Designing a minibinder against a Brachyspira DUF4325 domain-containing protein

Target sequence: MKLVKKYIVLYKDFSPSPFGRYRTDSDVSGEVFREDCLIPSLNKYDKITINLDKLDGIGPSFWDEAFAGLIIHKNYTLDEINKKIQFECSDDKFLIKYIKSFMEKASNLVKK

Starting binder sequence: VFDFEEFLLSIDNLSKEELKELFFELQDRYLNFDNRFYYLRDSDDDDADEYERIAERFDFAFARIQRRIKRLR

Folding the sequences together gives this model.
């Protein structure tokens, strides 16, 4: 039985400075976030809101592995992700578009 | 040939709007690199190390642009 909603503040609940792609890169990498935080939450809750405030200097390797990795490695579809995950970022509206563009490109790649 | 050093030197002179445009241009370059070379991530140590070195340069460039945008009003 799933719970209804979860709210994740990435800066506070995971890391103020996420970095890297794989577990071997860092303990706060995209793989770590995807496998240890994001997937368990997606299994337990119907809807997840991820707040991205205060993050600084986060590279594409983290975002690509954490979120596009759901599509490439974990068999999620973009439609499922859009239903289950909502992003918030008050200071950097381009960050949300940027993260979503990784997932959109991954979705197009796997549909072939 | 993309020159990360020249690129990083140029961002200090860009406006906030120019930085936002550059941010997405750099994303396109990163995704083209990753799409062509993602298989090297699982190859032998030398090829995987080369991929990681290039990926880290992209990570640094994005971080610098994002910090610059946040400082500008």
């Amino acid at each position: 039985m799933k719970l209804v909603k979860k709210y994740i503040v990435l800066y506070k609940d995971f890391s103020p400075s996420p970095f890297g792609r794989y577990r071997t890169d860092s303990d706060v990498s995209g793989e770590v976030f995807r496998e240890d935080c994001l997937i368990p939450s997606l299994n337990k809750y119907d809807k997840i809101t991820i707040n991205l405030d205060k993050l600084d200097g986060i590279g594409p390797s983290f975002w690509d592995e954490a979120f596009a990795g759901l599509i490439i490695h974990k068999n999620y579809t973009l439609d499922e992700i859009n239903k289950k995950i909502q992003f918030e970022c008050s200071d950097d509206k381009f960050l949300i578009k940027y993260i979503k563009s990784f997932m959109e490109k991954a979705s197009n790649l796997v549909k072939k | 040939v993309f020159d990360f050093e020249e690129f990083l030197l140029s961002i200090d002179n860009l406006s906030k709007e120019e930085l936002k445009e550059l941010f997405f241009e750099l994303q396109d370059r990163y995704l083209n690199f990753d799409n062509r070379f993602y298989y090297l991530r699982d190859s032998d140590d030398d090829d995987a190390d080369e991929y990681e070195r290039i990926a880290e340069r992209f990570d640094f460039a994005f971080a610098r642009i994002q910090r610059r945008i946040k400082r500008l009003r």

None of these binders was made or tested, and every structure and binding effect below is a prediction.

1. For D34K+D59S+F62M, the predicted effect on binding was a loss. The edits reversed a charge on the binder's helix 2, and on helix 3 removed a charge and replaced an aromatic ring with a flexible chain. Neither this variant nor the start could be placed reliably on the target, so no contact explained the loss. The start remained the working design.

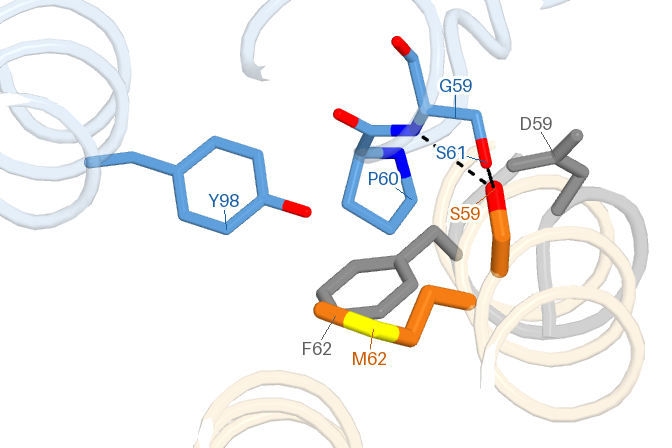
D59S+F62M with target Gly59, Pro60, Ser61 and Tyr98; in the close-ups, old side chains are gray, new ones orange and target residues blue. These views use one predicted model apiece and draw its polar contacts as dashes; the discussion ignores those that don't recur across predictions.

2. With R41K, modelled binding came out about equal to that of the working design. Lysine preserved the positive charge at this helix 2 position, but the binder's placement stayed uncertain, and the edit was not kept.

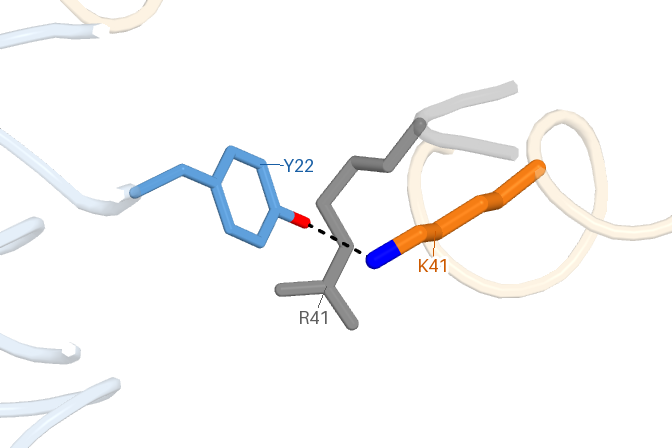
R41K with target Tyr22, the old binder laid onto the new pose.

3. Given F24Q+Y30L+R41E, the binder was expected to bind less readily. Helix 2 gave up two aromatic rings and had a charge reversed. Without a dependable model of the complex, the loss could not be traced to any one edit.

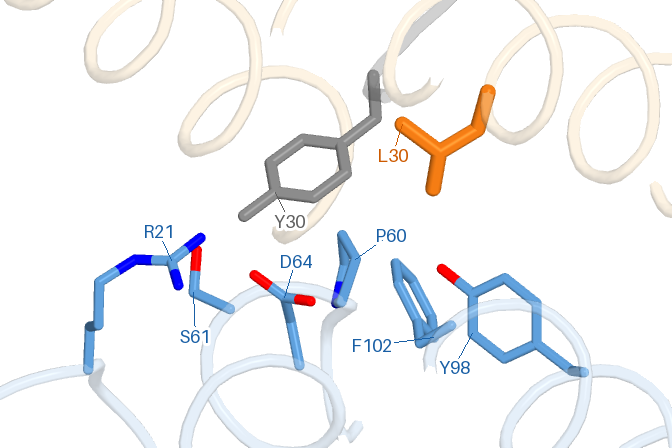
Y30L with target Arg21, Pro60, Asp64, Tyr98 and Phe102.

4. The prediction for L31S+D34N+A63F was a loss. Helix 2 lost a hydrophobic side chain and a negative charge, while helix 3 acquired a bulky ring. The binding mode was again unresolved and offered no explanation.

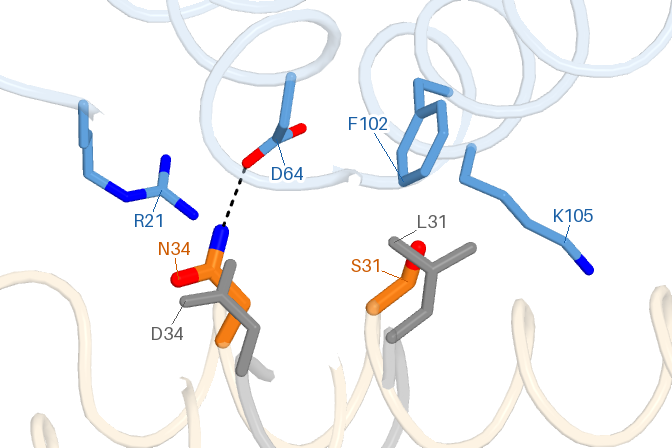
L31S+D34N with target Arg21, Asp64, Phe102 and Lys105.

5. With D28N+D59Y+F62S, computed binding came out weaker. Two binder aspartates became neutral, and position 62 on helix 3 became small and polar. This variant also lacked a trustworthy pose, so the start was retained.

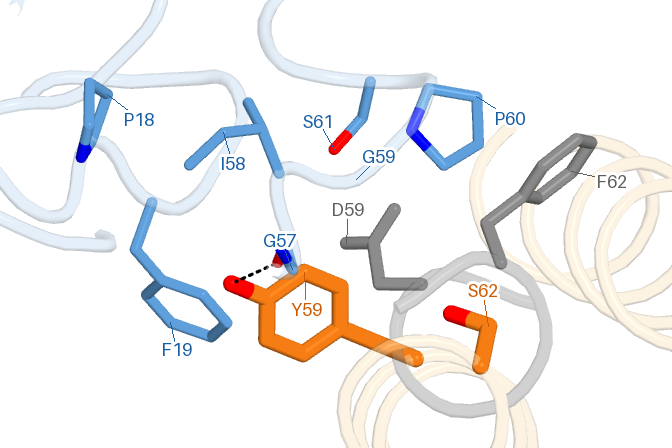
D59Y+F62S with target Gly57, Ile58, Gly59, Pro60 and Ser61.

6. Given F62M alone, the binder was predicted to bind more readily. A credible pose emerged, with Met62 of helix 3 resting against target Pro60. Methionine is hydrophobic like phenylalanine but can bend, which may have suited the surface around the proline. The same edit had been part of variant 1, suggesting that D34K, D59S or both had cancelled its benefit there. This variant became the working design.

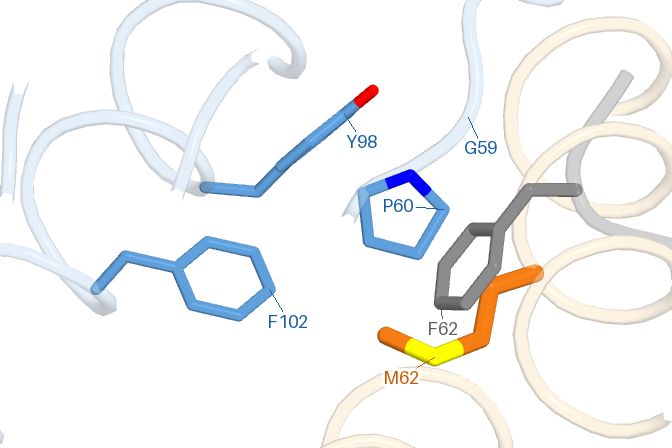
F62M with target Gly59, Pro60, Tyr98 and Phe102.

7. For E6G+Q27H+D34S, the predicted effect was a large loss. In the working design, Glu6 on helix 1 had no lasting contact with the target. On helix 2, Gln27 hydrogen-bonded to target Ser101 and lay against Phe102 and Lys105, while Asp34 formed a salt bridge with target Arg21, though close to the like-charged Asp64. The variant had no reliable pose. Disturbing the helix 2 contacts was a plausible cause, although glycine can also destabilize a helix.

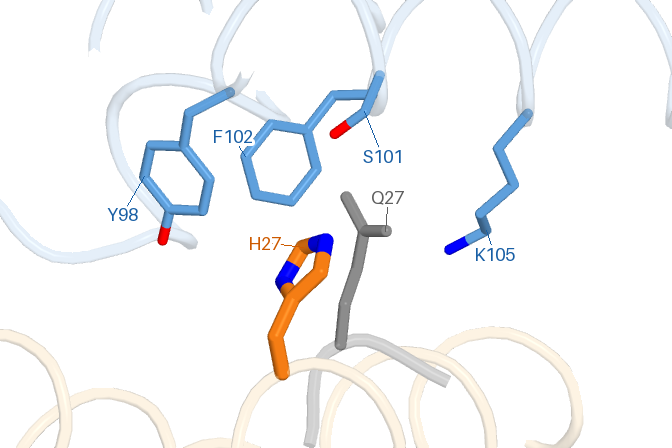
Q27H with target Tyr98, Ser101, Phe102 and Lys105.

8. With K20R+Q27H+D28G, modelled binding came out far weaker, and the pose became uncertain. Binder Lys20 had leaned on target Phe94, and binder Asp28 had formed a salt bridge with target Lys105. Glycine could not supply that bridge, and the neighboring Gln27 was replaced too, so either change on helix 2 could have contributed.

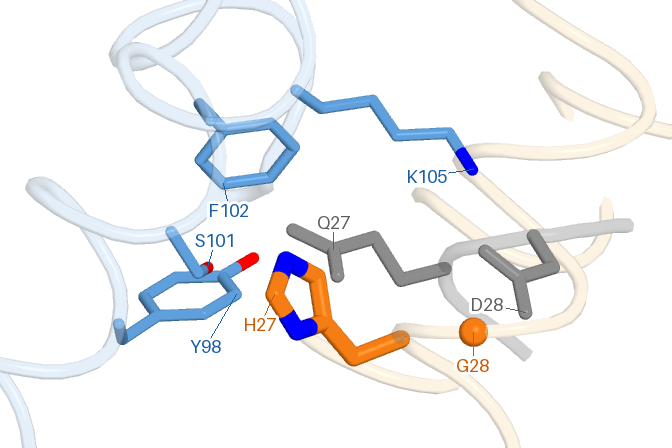
Q27H+D28G with target Tyr98, Ser101, Phe102 and Lys105.

9. Given Q27M+A63E+K70E, the binder was expected to bind far less readily, and it could no longer be placed with confidence. Methionine lacked the amide that binder Gln27 had offered target Ser101. On helix 3, Ala63 had sat against target Gly57, while Lys70 had hydrogen-bonded to the backbone of target Leu55, touched Asp92 and paired with Asp91. A glutamate at 70 would probably be repelled by those aspartates, but its effect was not isolated.

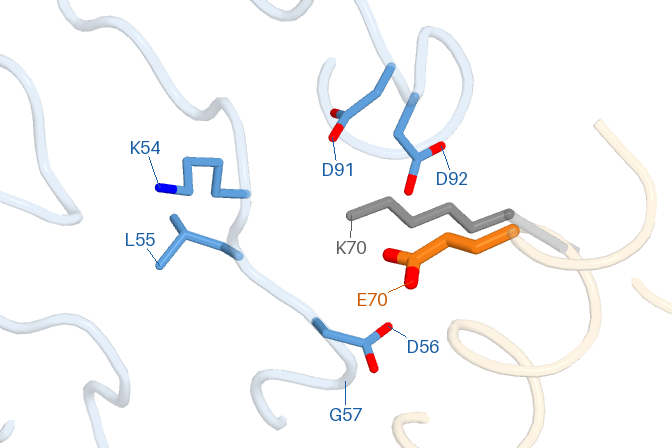
K70E with target Leu55, Asp56, Asp91 and Asp92, the variant laid onto the earlier design's pose.

10. The prediction for Q27H alone was a large loss, again without a dependable pose. This edit could therefore have been enough to account for variants 7 and 8. In this working design, a rigid imidazole apparently could not stand in for glutamine among target Ser101, Phe102 and Lys105.

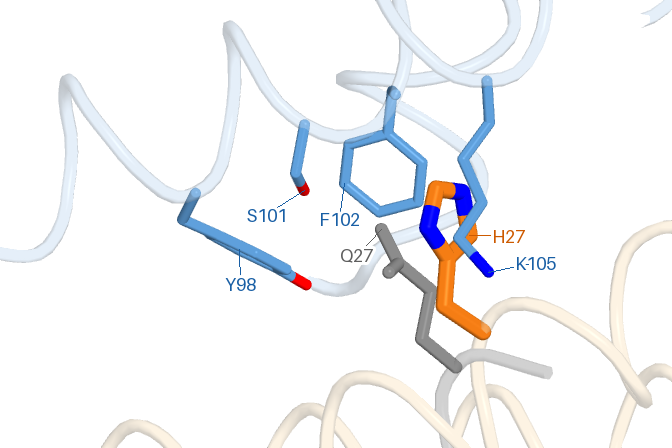
Q27H with target Tyr98, Ser101, Phe102 and Lys105.

11. With K20R+N35D+D49E, computed binding came out stronger. Binder Arg20 lay against target Phe94 as lysine had, and Glu49 on helix 3, like the aspartate before it, made no persistent contact. On helix 2, Asp35 touched target Leu109, where asparagine had found no steady partner. The pose also shifted: binder Gln27, Tyr30 and Leu31 gained packing against target Tyr98, Pro60 and Lys105, respectively. In exchange, binder Phe24 left target Lys97, and target Lys105 lost its contact with Gln27 and its salt bridge with Asp28. The gain may have come from this reseating of helix 2, and no single edit could be credited. All three were carried forward.

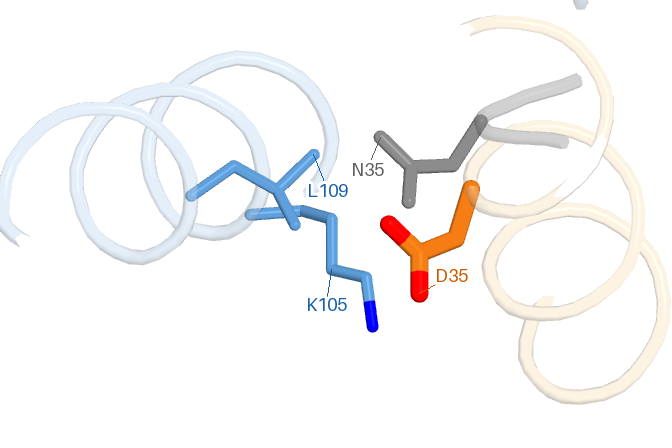
N35D with target Lys105 and Leu109, the old binder laid onto the new pose.

12. Given D34S alone, the binder was predicted to bind far less readily. Serine removed the like-charge approach to target Asp64, but it also gave up the salt bridge with target Arg21, which it only grazed. Binder Asp35, Ala63 and Gln66 lost packing against target Leu109, Ile58 and Gly57, respectively. Some older contacts returned, including the salt bridges from binder Asp28 to target Lys105 and from binder Lys70 to target Asp91. In this setting, holding Arg21 seemed to matter more than relieving the repulsion.

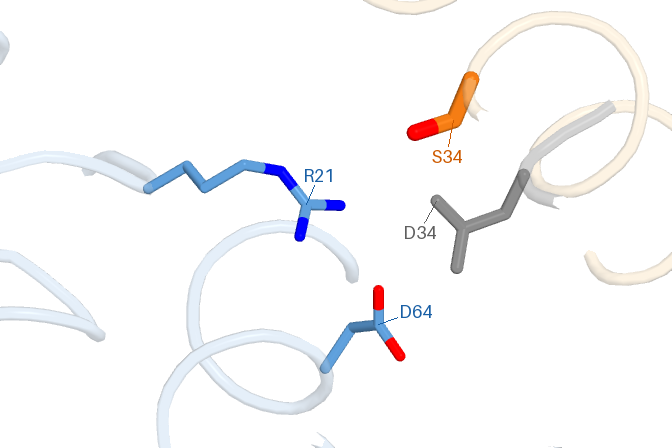
D34S with target Arg21 and Asp64.

13. For Q27H+D34S+F37I, the predicted effect was a large gain, although two of these edits had each been very costly alone. Binder His27 kept the glutamine's hydrogen bond to target Ser101 and its packing on Tyr98 and Phe102. Ser34 traded the salt bridge with target Arg21 for a hydrogen bond to Lys105. Ile37 settled against target Arg21, whereas Phe37 had only brushed target Tyr22. Binder Leu31 also gained a backbone hydrogen bond to target Lys105, and binder Tyr38 gained packing on target Asp64 and a backbone hydrogen bond to His73.

Perhaps isoleucine compensated at Arg21, so that removing the charge near Asp64 could pay off, and the earlier shift in pose may have helped histidine fit. F37I was never tried alone, so the credit belonged to the combination, which became the working design.

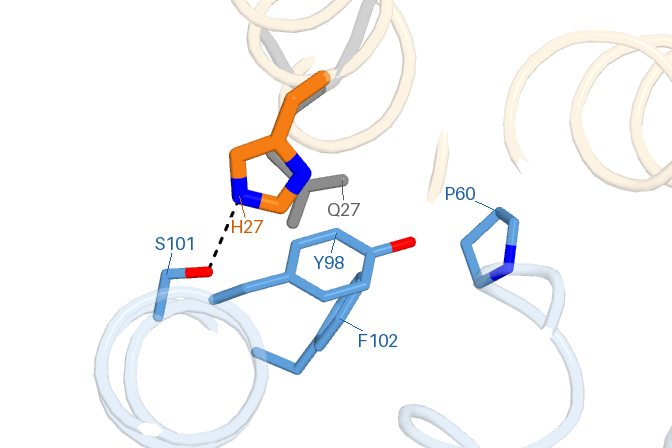
Q27H with target Pro60, Tyr98, Ser101 and Phe102.

14. With N32G+Q66L+R67Y, modelled binding came out weaker. Binder position 32 scarcely reached target Lys105 before or after. On helix 3, Leu66 and Tyr67 preserved the packing on target Gly57 and Asp56, but the hydrogen bonds from Gln66 to the Ile58 backbone and from Arg67 to the Gly57 backbone disappeared. Binder Asp59 also lost its packing on target Gly59, while binder Arg71 gained a salt bridge with target Asp56. The exposed backbone of this loop probably favored polar partners, though the new glycine could also have weakened helix 2.

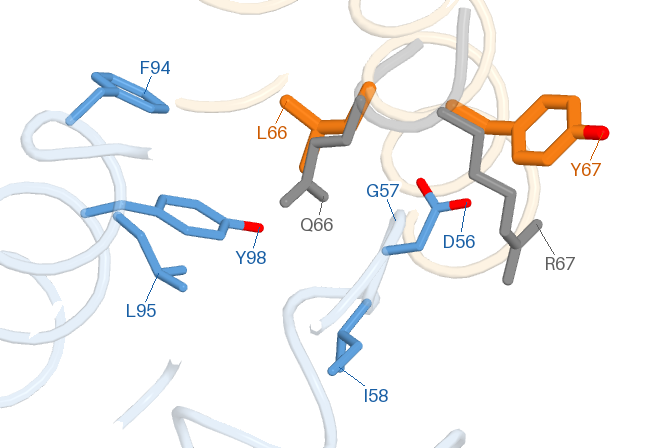
Q66L+R67Y with target Asp56, Gly57 and Ile58.

15. Given Y30H+Y38D+Q66F, the binder was expected to bind far less readily, and its placement became unreliable. Binder Tyr30 had hydrogen-bonded to target Arg21 and Asp64 while packing on Pro60 and Phe102. Binder Tyr38 had also bonded to Asp64 and lain against Ile72 and Leu109. Histidine has a shorter reach, aspartate would bring a negative charge toward Asp64, and phenylalanine could not replace the bond from Gln66 to the target backbone. Any of these could have contributed.

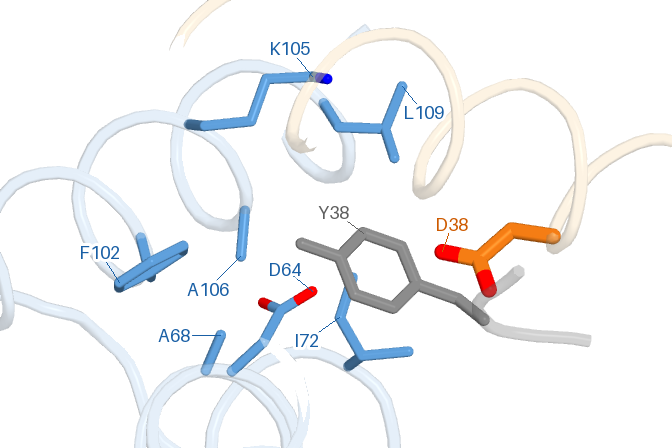
Y38D with target Asp64, Ile72, Phe102 and Leu109, the variant laid onto the earlier design's pose.

16. The prediction for Y30M+N32D+F58D was a large loss. Binder Met30 still packed on target Pro60 and Phe102 but lost the tyrosine's hydrogen bonds to Arg21 and Asp64. Binder position 32 remained marginal, and position 58 lost its faint contact with Pro60. Elsewhere, binder Ile37 left Arg21, and Leu31 and Tyr38 lost their hydrogen bonds to target Lys105 and Asp64. New links from binder Arg41 to target Tyr22 and from binder Arg71 to target Asp56 did not compensate. The pattern suggested that the Tyr30 hydroxyl helped seat helix 2, although the edit was not isolated.

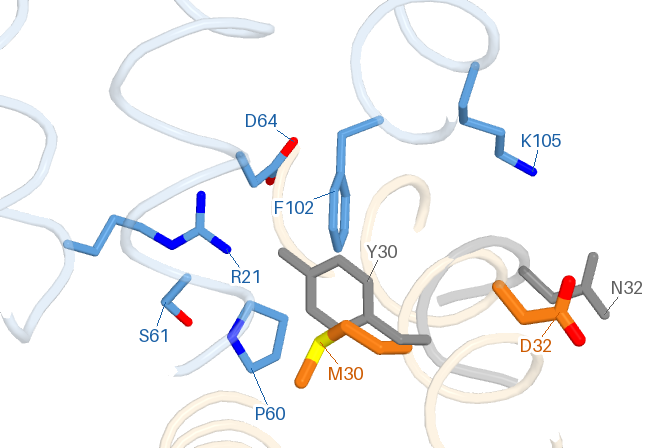
Y30M+N32D with target Arg21, Pro60, Asp64, Phe102 and Lys105.

17. With Y38M+R41G+D59S, computed binding came out far weaker, with no credible pose. Methionine lacked the hydroxyl that binder Tyr38 had offered target Asp64. Glycine removed the Arg41 side chain, which had rested on target Tyr22 and formed a salt bridge with Glu31. Binder Asp59 had fitted against target Gly59, Pro60 and Ser61, hydrogen-bonding to both the backbone and side chain of Ser61. Aspartate suits such a site at the start of a helix, and a shorter, neutral serine may have served less well. The three effects could not be separated.

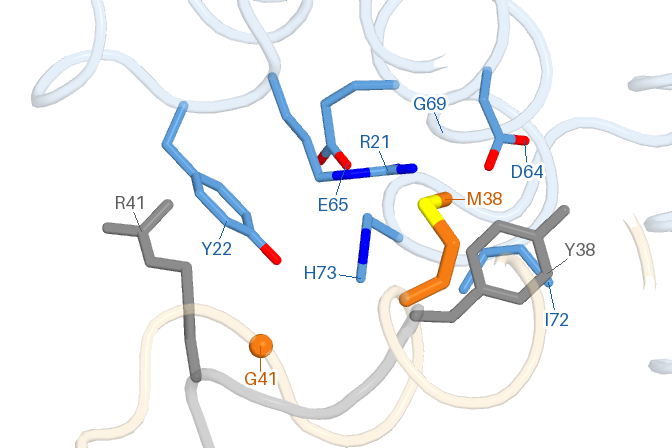
Y38M+R41G with target Arg21, Tyr22, Asp64, Ile72 and His73.

The best design overall was variant 13, carrying K20R+Q27H+D34S+N35D+F37I+D49E+F62M. It had a confidently modelled interface and was predicted to bind far better than the start.

Final binder sequence: VFDFEEFLLSIDNLSKEELRELFFELHDRYLNFSDRIYYLRDSDDDDAEEYERIAERFDFAMARIQRRIKRLR

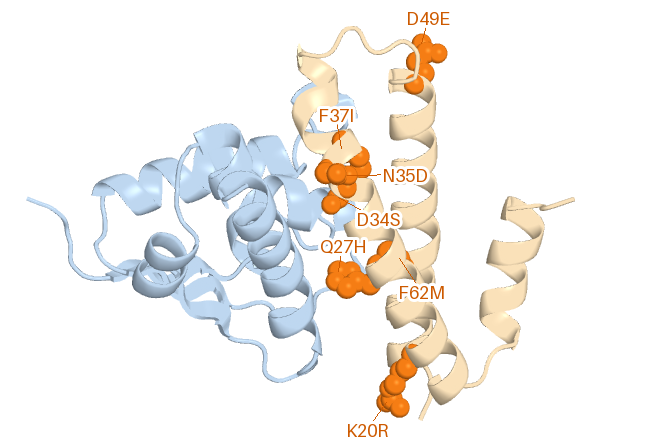
The whole final complex, with the target pale blue, the binder pale orange and the side chains that differ from the start as orange spheres.

The predictions favored a binder that engaged this target through helices 2 and 3. On helix 2, they favored tyrosines at 30 and 38, combining ring packing with hydrogen bonds to target Asp64, and an arginine at 41 reaching target Tyr22 and Glu31. Binder Phe23, Leu31 and Tyr39 added packing on target Tyr98, Phe102 and Ile72, respectively. His27, Ser34 and Ile37 were favored as a set, meeting target Ser101, Lys105 and Arg21.

On helix 3, the predictions favored a flexible, hydrophobic methionine at 62 against target Pro60 and Tyr98, the only gain traced to a single edit. Aspartate at 59 suited target Ser61, and a small alanine at 63 fitted against Ile58. Gln66, Arg67 and Lys70 supplied hydrogen bonds to the backbone of the target loop from Leu55 to Ile58.

The changes to avoid, as far as the predictions went, were replacing either central tyrosine, putting hydrophobic groups in place of the loop's hydrogen-bond partners, and adding negative charge near the target's aspartates, though that evidence came from combined edits. Q27H and D34S were each disfavored alone, so a side chain had to be judged together with its neighbors and the pose they shared.